The target was a Roadblock/LAMTOR2 domain-containing protein from Chloroflexota.

Target sequence: MGMKDILASAIENVPGVKLAGVVGTDGLGVEMLLNDVDANFSKDVAEVELGGLAAAAAGAASRLKAGQVRDVAVETDNATYLASQIIPGYFAVLAVNGGGNLGRARFALKQLVVKLQDTL

Starting minibinder sequence: SETLYLLIEAPLGKKTKATAEAYDTKTRRYSEVEVEADVKSKEDVKVKFEGFEVEVEEVEVDKNNILLILAKATKLN

Predicted structure:
């Protein structure tokens, strides 16, 4: 099962998911799938912004001498954006609608990390 | 009603006490709770959490034979 199929499964099987993707901390997007019904921005915008978020987290952890970033969460009025490190330099990302079930979403993100390790 | 979503990591093939991350959908707050996880196989997972009825919803096995478990806990009256 390839990376795109794994990401598509998260979008299809988890209610309220707005996007699922993989980003690199070097600013390069790897793959990003949007849920077309809920998307208010392009795939390219999502890759840039979520890649930047992951890179900022990694940079901050480095400057604080905190070790590796495990998880990132940004809760906004309209969505929550979650990211978890798959391997050094690569993050799985997931966004859910505001008011969504974050317990379910956090589980889905952990599943993505497990499944995506073999695709990188 | 009071419903928690439990994220549990427990070793495959064992009955253990595990710390679960609990998400309360009404308050949108996280906490840590202790549960008993009896993981006989990927298809035979039971979770006990005192005061709650627990339904296992999904499992995933990682490369270290740790089960990632999503469970729904509904408070008993």
């Amino acid at each position: 099962m390839g990376m795109k199929d794994i990401l598509a499964s998260a979008i299809e099987n988890v209610p309220g998911v707005k996007l699922a993707g993989v980003v690199g901390t070097d600013g390069l997007g790897v793959e990003m799938l949007l849920n077309d019904v809920d998307a208010n921005f392009s795939k390219d915008v999502a890759e840039v912004e979520l890649g930047g978020l992951a890179a900022a987290a990694a940079g901050a952890a480095s400057r604080l001498k905190a070790g590796q970033v495990r998880d990132v969460a940004v809760e906004t009025d309209n969505a929550t954006y979650l990211a978890s490190q798959i391997i050094p330099g690569y993050f799985a990302v997931l966004a859910v609608n505001g008011g969504g079930n974050l317990g379910r979403a956090r589980f889905a993100l952990k599943q993505l990390v497990v499944k995506l390790q073999d695709t990188l | 009603s009071e419903t928690l979503y439990l994220l549990i990591e427990a070793p495959l093939g064992k009955k253990t006490k595990a710390t679960a991350e609990a998400y309360d959908t009404k308050t949108r707050r996280y906490s840590e709770v202790e549960v008993e996880a009896d993981v006989k196989s990927k298809e035979d997972v039971k979770v006990k959490f005192e005061g709650f009825e627990v339904e296992v919803e999904e499992v995933e096995v990682d490369k270290n034979n740790i089960l990632l478990i999503l469970a729904k806990a509904t408070k008993l009256n």

All structures and binding outcomes described here were predicted by computation, and none was measured experimentally.

## Design 1: R28L

R28L made the modelled interaction far weaker than that of the starting design. On the binder's third strand, R28 had rested against target G99 and hydrogen-bonded to the backbone of G100. Leucine cannot supply that bond, which may explain why the variant could not be reliably placed on the target.

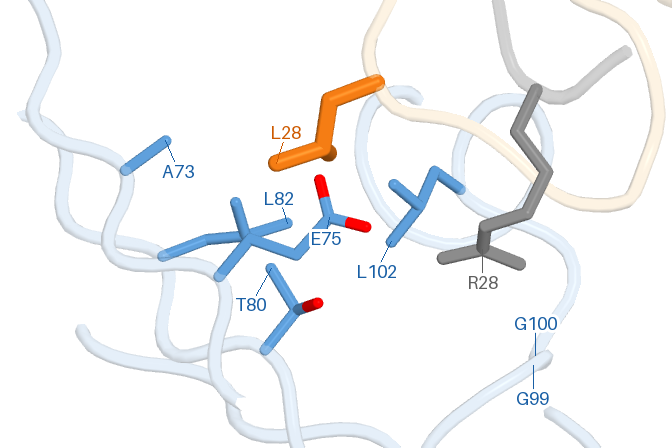
R28L overlaid on the earlier pose, with the old side chain gray, the new one orange and target residues, including G99, G100 and L102, blue. Throughout, dashed lines are the polar contacts of just the one model drawn; a bond that most other predictions lack is treated as absent in the text.

## Design 2: L7R

With L7R, the design scored far below the start. L7, on the first strand, had nestled among G103, R106, F107 and K110 of a target helix. No dependable binding mode emerged with arginine, probably because it brought a bulky positive group into a snug site flanked by two others.

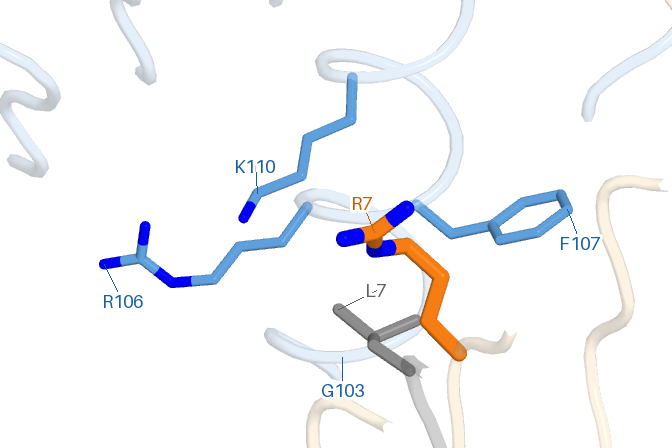
L7R beside target G103, R106, F107 and K110.

## Design 3: Y23E

Y23E greatly weakened the modelled interaction. The second-strand tyrosine had covered target N101, L102 and G103, whereas glutamate packed only against L102 and hydrogen-bonded to the backbone of L102 and G103. Neither these bonds nor a new salt bridge from binder E58 to target R104 appeared to compensate for losing the ring.

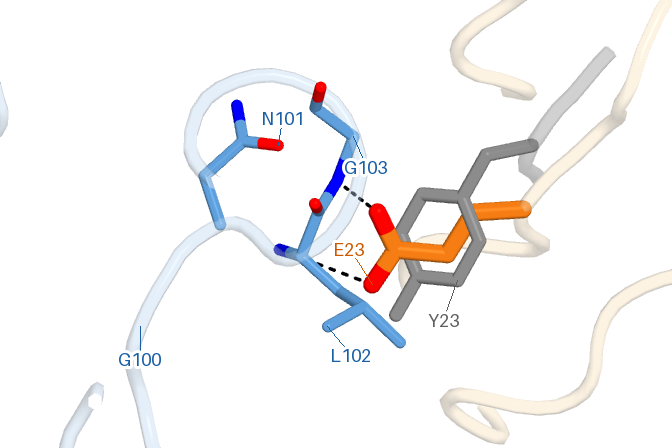
Y23E near target residues G100 to G103.

## Design 4: E57L

The E57L design fell far below the starting one. E57, on the fifth strand, had formed a salt bridge with target R104. Leucine removed the charge and left the binder's placement uncertain, suggesting that this pairing helped to orient it.

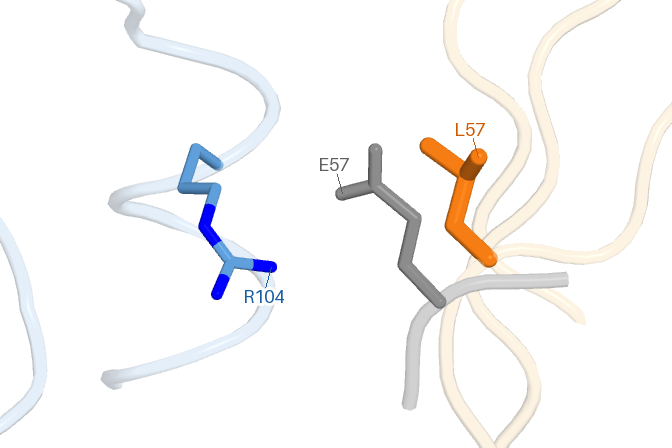
E57L with target R104.

## Design 5: K63T

After K63T, the modelled interaction became much weaker. K63 lay in a binder loop and only grazed target Q117, yet the threonine variant yielded no reliable complex. So marginal a contact did not explain the loss.

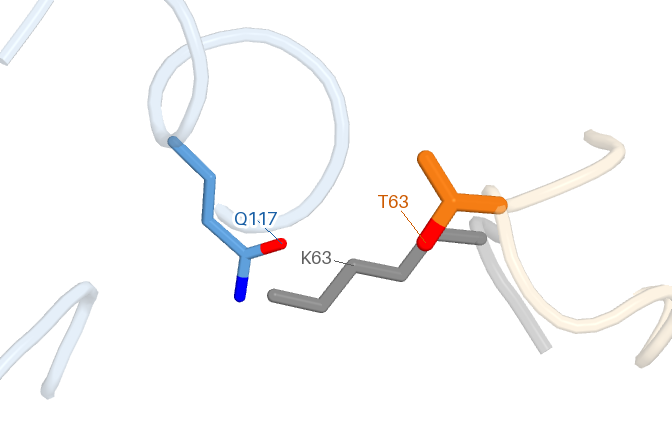
K63T superimposed on the earlier pose, near target Q117.

## Design 6: Y23Q

Y23Q scored far below the start. The binder gave up the ring that had lain over target N101, L102 and G103, and its position became uncertain. Since glutamine is neutral, the missing aromatic surface seemed a better explanation than charge for both this result and that of Y23E.

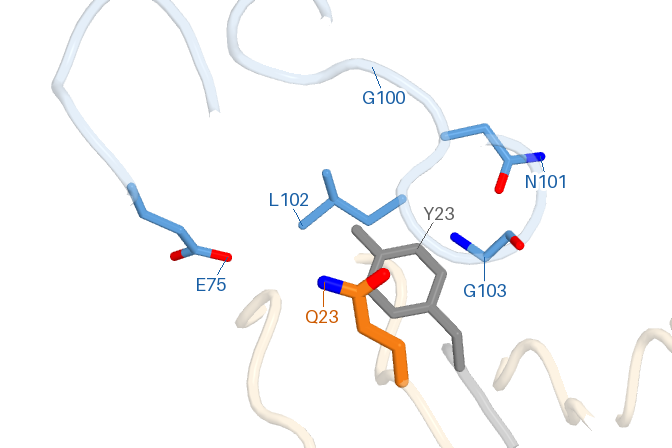
Y23Q with target E75 and G100 to G103.

## Design 7: R28S

R28S weakened the modelled interaction. Serine touched target L102, but lacked arginine's contacts with G99 and G100. Nearby, binder E21 switched its salt bridge from target R106 to K110, and R106 engaged binder Y23 instead of Y30. The short side chain was presumably unable to reach the target loop.

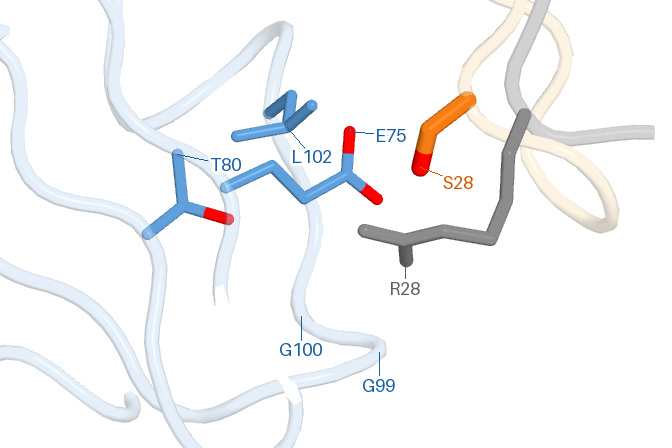
R28S among target residues including G99, G100 and L102.

## Design 8: I69L

I69L left the design far below the starting one. This sixth-strand isoleucine had merely brushed target F107, but with leucine no convincing bound arrangement was found. The contacts offered no explanation, although the preference of β-strands for β-branched residues may have mattered.

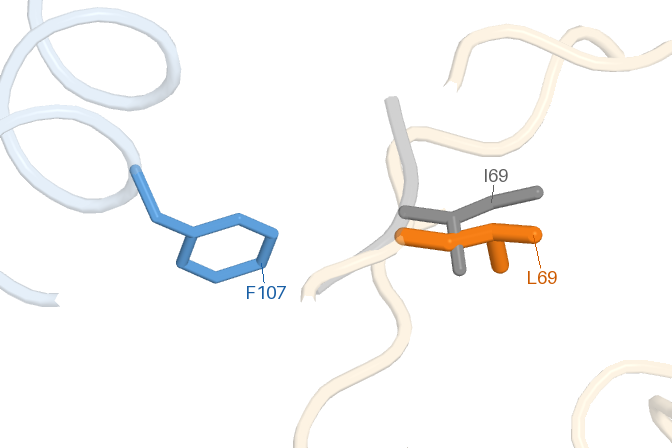
I69L beside target F107.

## Design 9: L70K

The modelled interaction was far weaker with L70K. L70, also on the sixth strand, had packed against target R104 and F107. Lysine would set a positive charge beside an arginine and a hydrophobic ring, a likely reason that the variant had no well-defined placement.

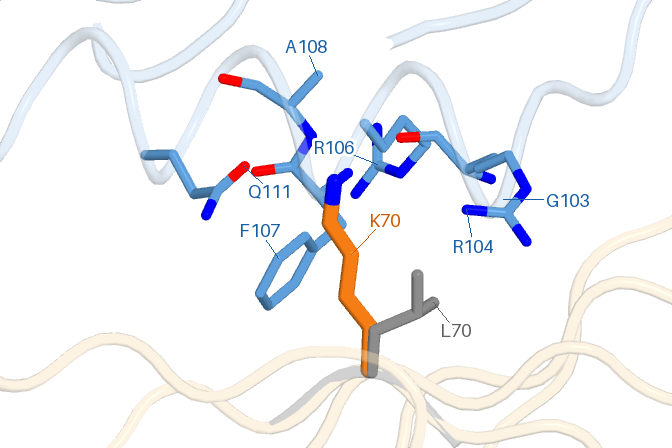
L70K laid onto the earlier pose, among target residues including R104 and F107.

## Design 10: Y23K

Y23K scored far below the start, which remained the best design so far. Tyrosine's packing against target N101, L102 and G103 gave way to an uncertain complex. Acidic, neutral and basic replacements had now all fared poorly, pointing to a need for a broad, flat side chain.

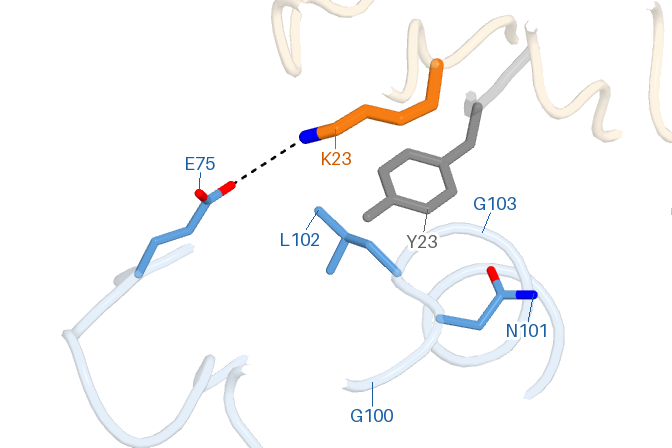
Y23K near target E75 and G100 to G103.

## Design 11: D62T

D62T strengthened the modelled interaction and was carried forward. Both side chains at this fifth-strand position touched target V114, but threonine, uncharged and bearing a methyl group, probably suited valine better. Elsewhere, binder R28 and L68 gained contacts with target L102 and F107, respectively, while binder Y23 lost target N101 and binder E60 lost target V114.

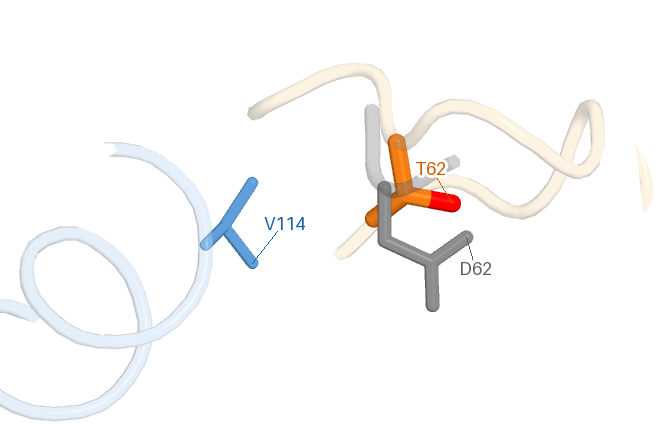
D62T next to target V114.

## Design 12: R28D

Adding R28D gave a design far below the best so far, which now carried D62T. There, R28 had formed a salt bridge with target E75, bonded to the G100 backbone and touched L102. The aspartate variant could not be placed reliably, plausibly because it lacked the hydrogen-bond donor and would repel E75.

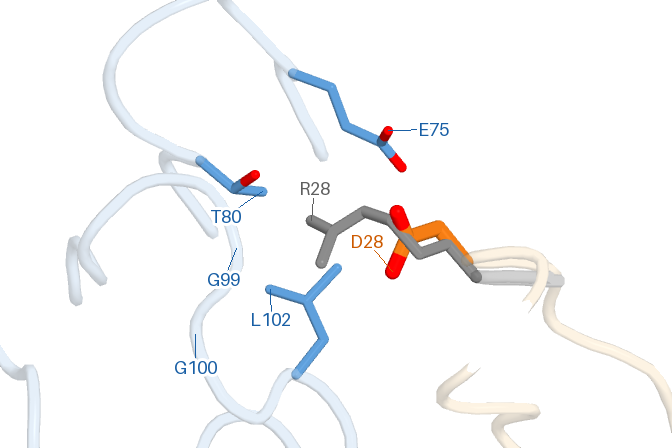
R28D with target residues including E75, G100 and L102.

## Design 13: E60L

E60L made the modelled interaction much weaker. On the fifth strand, leucine kept glutamate's packing against target Q111 and added V114, but forfeited the hydrogen bond to Q111. Other losses included a salt bridge from binder K63 to target D118, present in the best design so far. These polar links apparently outweighed the added hydrophobic contact.

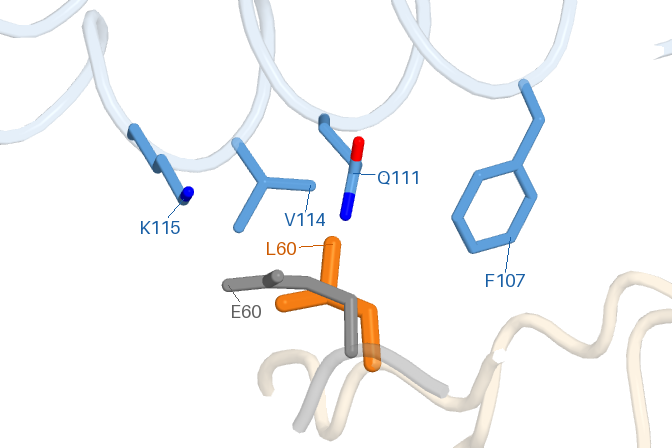
E60L beside target F107, Q111, V114 and K115.

## Design 14: L70M

The L70M design scored below the best so far. Methionine retained leucine's contact with target F107 and also reached R104, which lost its salt bridge to binder E57. Binder L7 and R28 also parted from target K110 and L102, respectively. The longer side chain may have disturbed the surrounding fit.

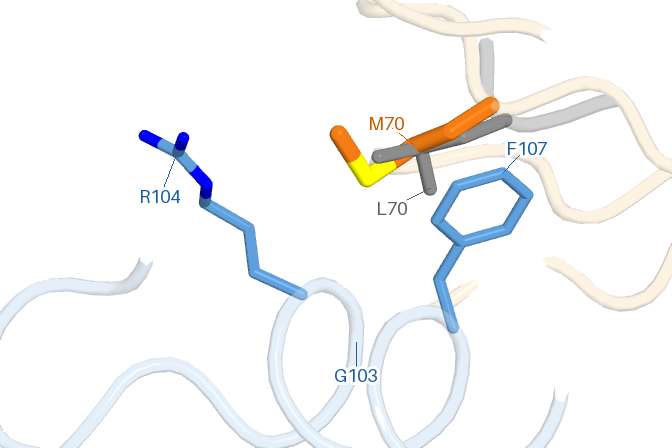
L70M near target G103, R104 and F107.

## Design 15: E58H

With E58H, the modelled interaction weakened. Histidine, like the fifth-strand glutamate it replaced, lay against target F107, but it made no hydrogen bond to Q111. Binder E60 regained contact with target V114, seemingly too little to offset that bond.

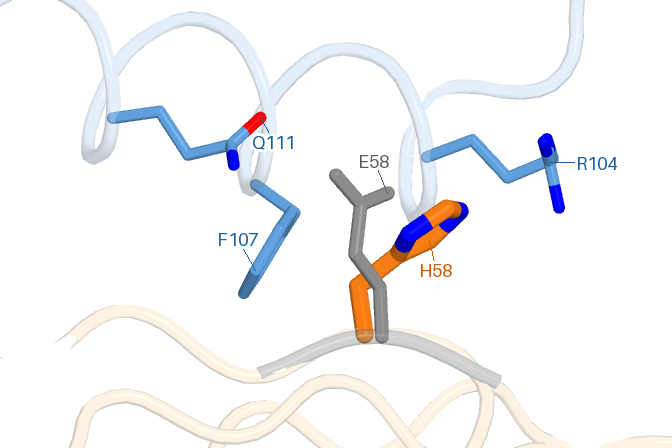
E58H with target R104, F107 and Q111.

## Design 16: Y23W

Y23W scored above the best design so far and was retained alongside D62T. In that background, tyrosine had touched only target L102 and G103; tryptophan kept both and recovered N101. Binder R28 also gained a hydrogen bond to the backbone of target G99. The larger ring probably covered the start of the helix more fully, where glycine leaves room for close approach.

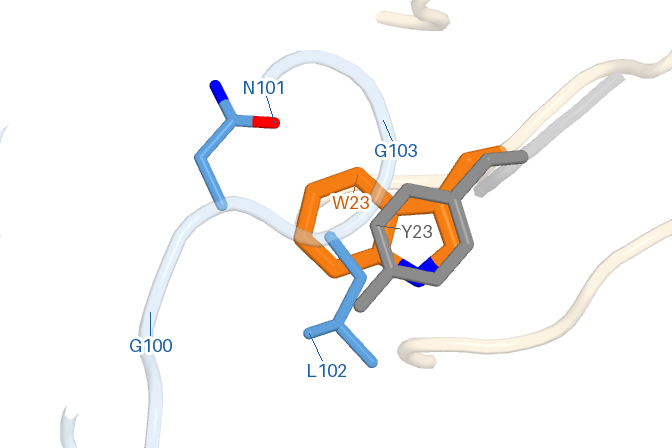
Y23W beside target residues G100 to G103.

## Design 17: Y30F

The modelled interaction grew stronger with Y30F, which joined Y23W+D62T. On the third strand, tyrosine had contacted only target R106, whereas phenylalanine also met L102 and G103. Binder E21 added a salt bridge to target K110. Removing the hydroxyl may have let the ring settle closer to this largely nonpolar patch.

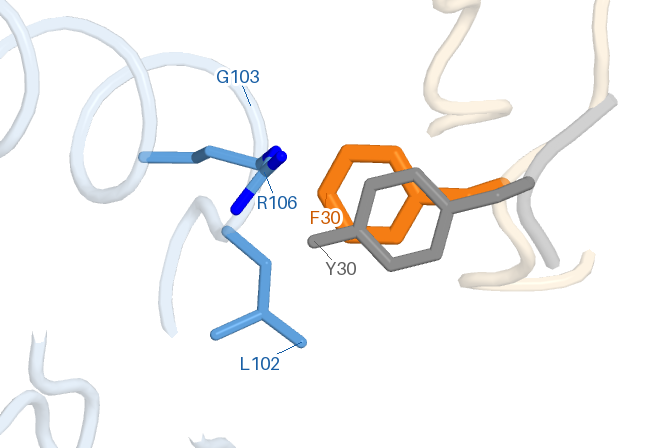
Y30F near target L102, G103 and R106.

## Design 18: S31E

S31E left the modelled interaction essentially unchanged and was not kept. Neither side chain at this third-strand position made a persistent contact with the target, consistent with the neutral result.

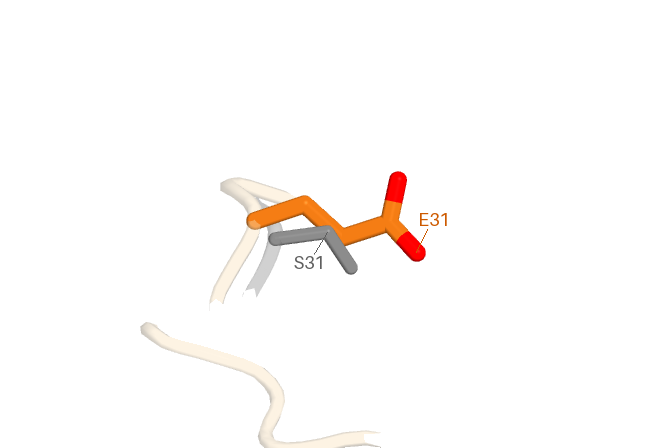
S31E, with no target residue close enough to be drawn.

## The final design and the target's preferences

The best design overall was Y23W+Y30F+D62T, which scored far above the start and had a confidently predicted interface.

Final sequence: SETLYLLIEAPLGKKTKATAEAWDTKTRRFSEVEVEADVKSKEDVKVKFEGFEVEVEEVEVTKNNILLILAKATKLN

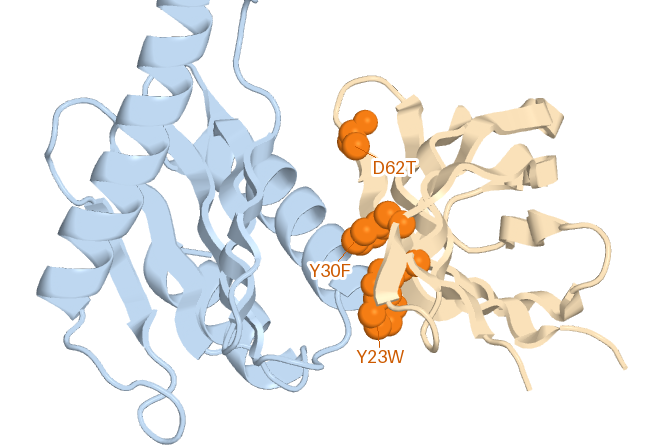
The final complex, with the target pale blue, the binder pale orange and the side chains that differ from the start as orange spheres.

The predictions favored a binder sheet that laid hydrophobic side chains along the target helix. Aromatic rings suited the patch around target L102 and G103, with tryptophan preferred at binder position 23 and phenylalanine at 30. Binder leucines 7, 68 and 70 gathered around target F107, and a small, uncharged threonine at 62 suited target V114.

Around this core, the favored design kept complementary polar groups. Binder R28 bonded to the target's G99 and G100 backbone, while binder E58 and E60 both bonded to target Q111. Salt bridges joined binder E57 to target R104, binder K63 to target D118, and binder E21 to target R106 and K110, although E21, like L68, was never varied.

The predictions argued against positive charge at binder positions 7 and 70, methionine at 70, flexible polar residues at 23, and replacing R28 or the glutamates at 57, 58 and 60. They also favored retaining K63 and I69, where changes were costly despite minimal initial contact with the target.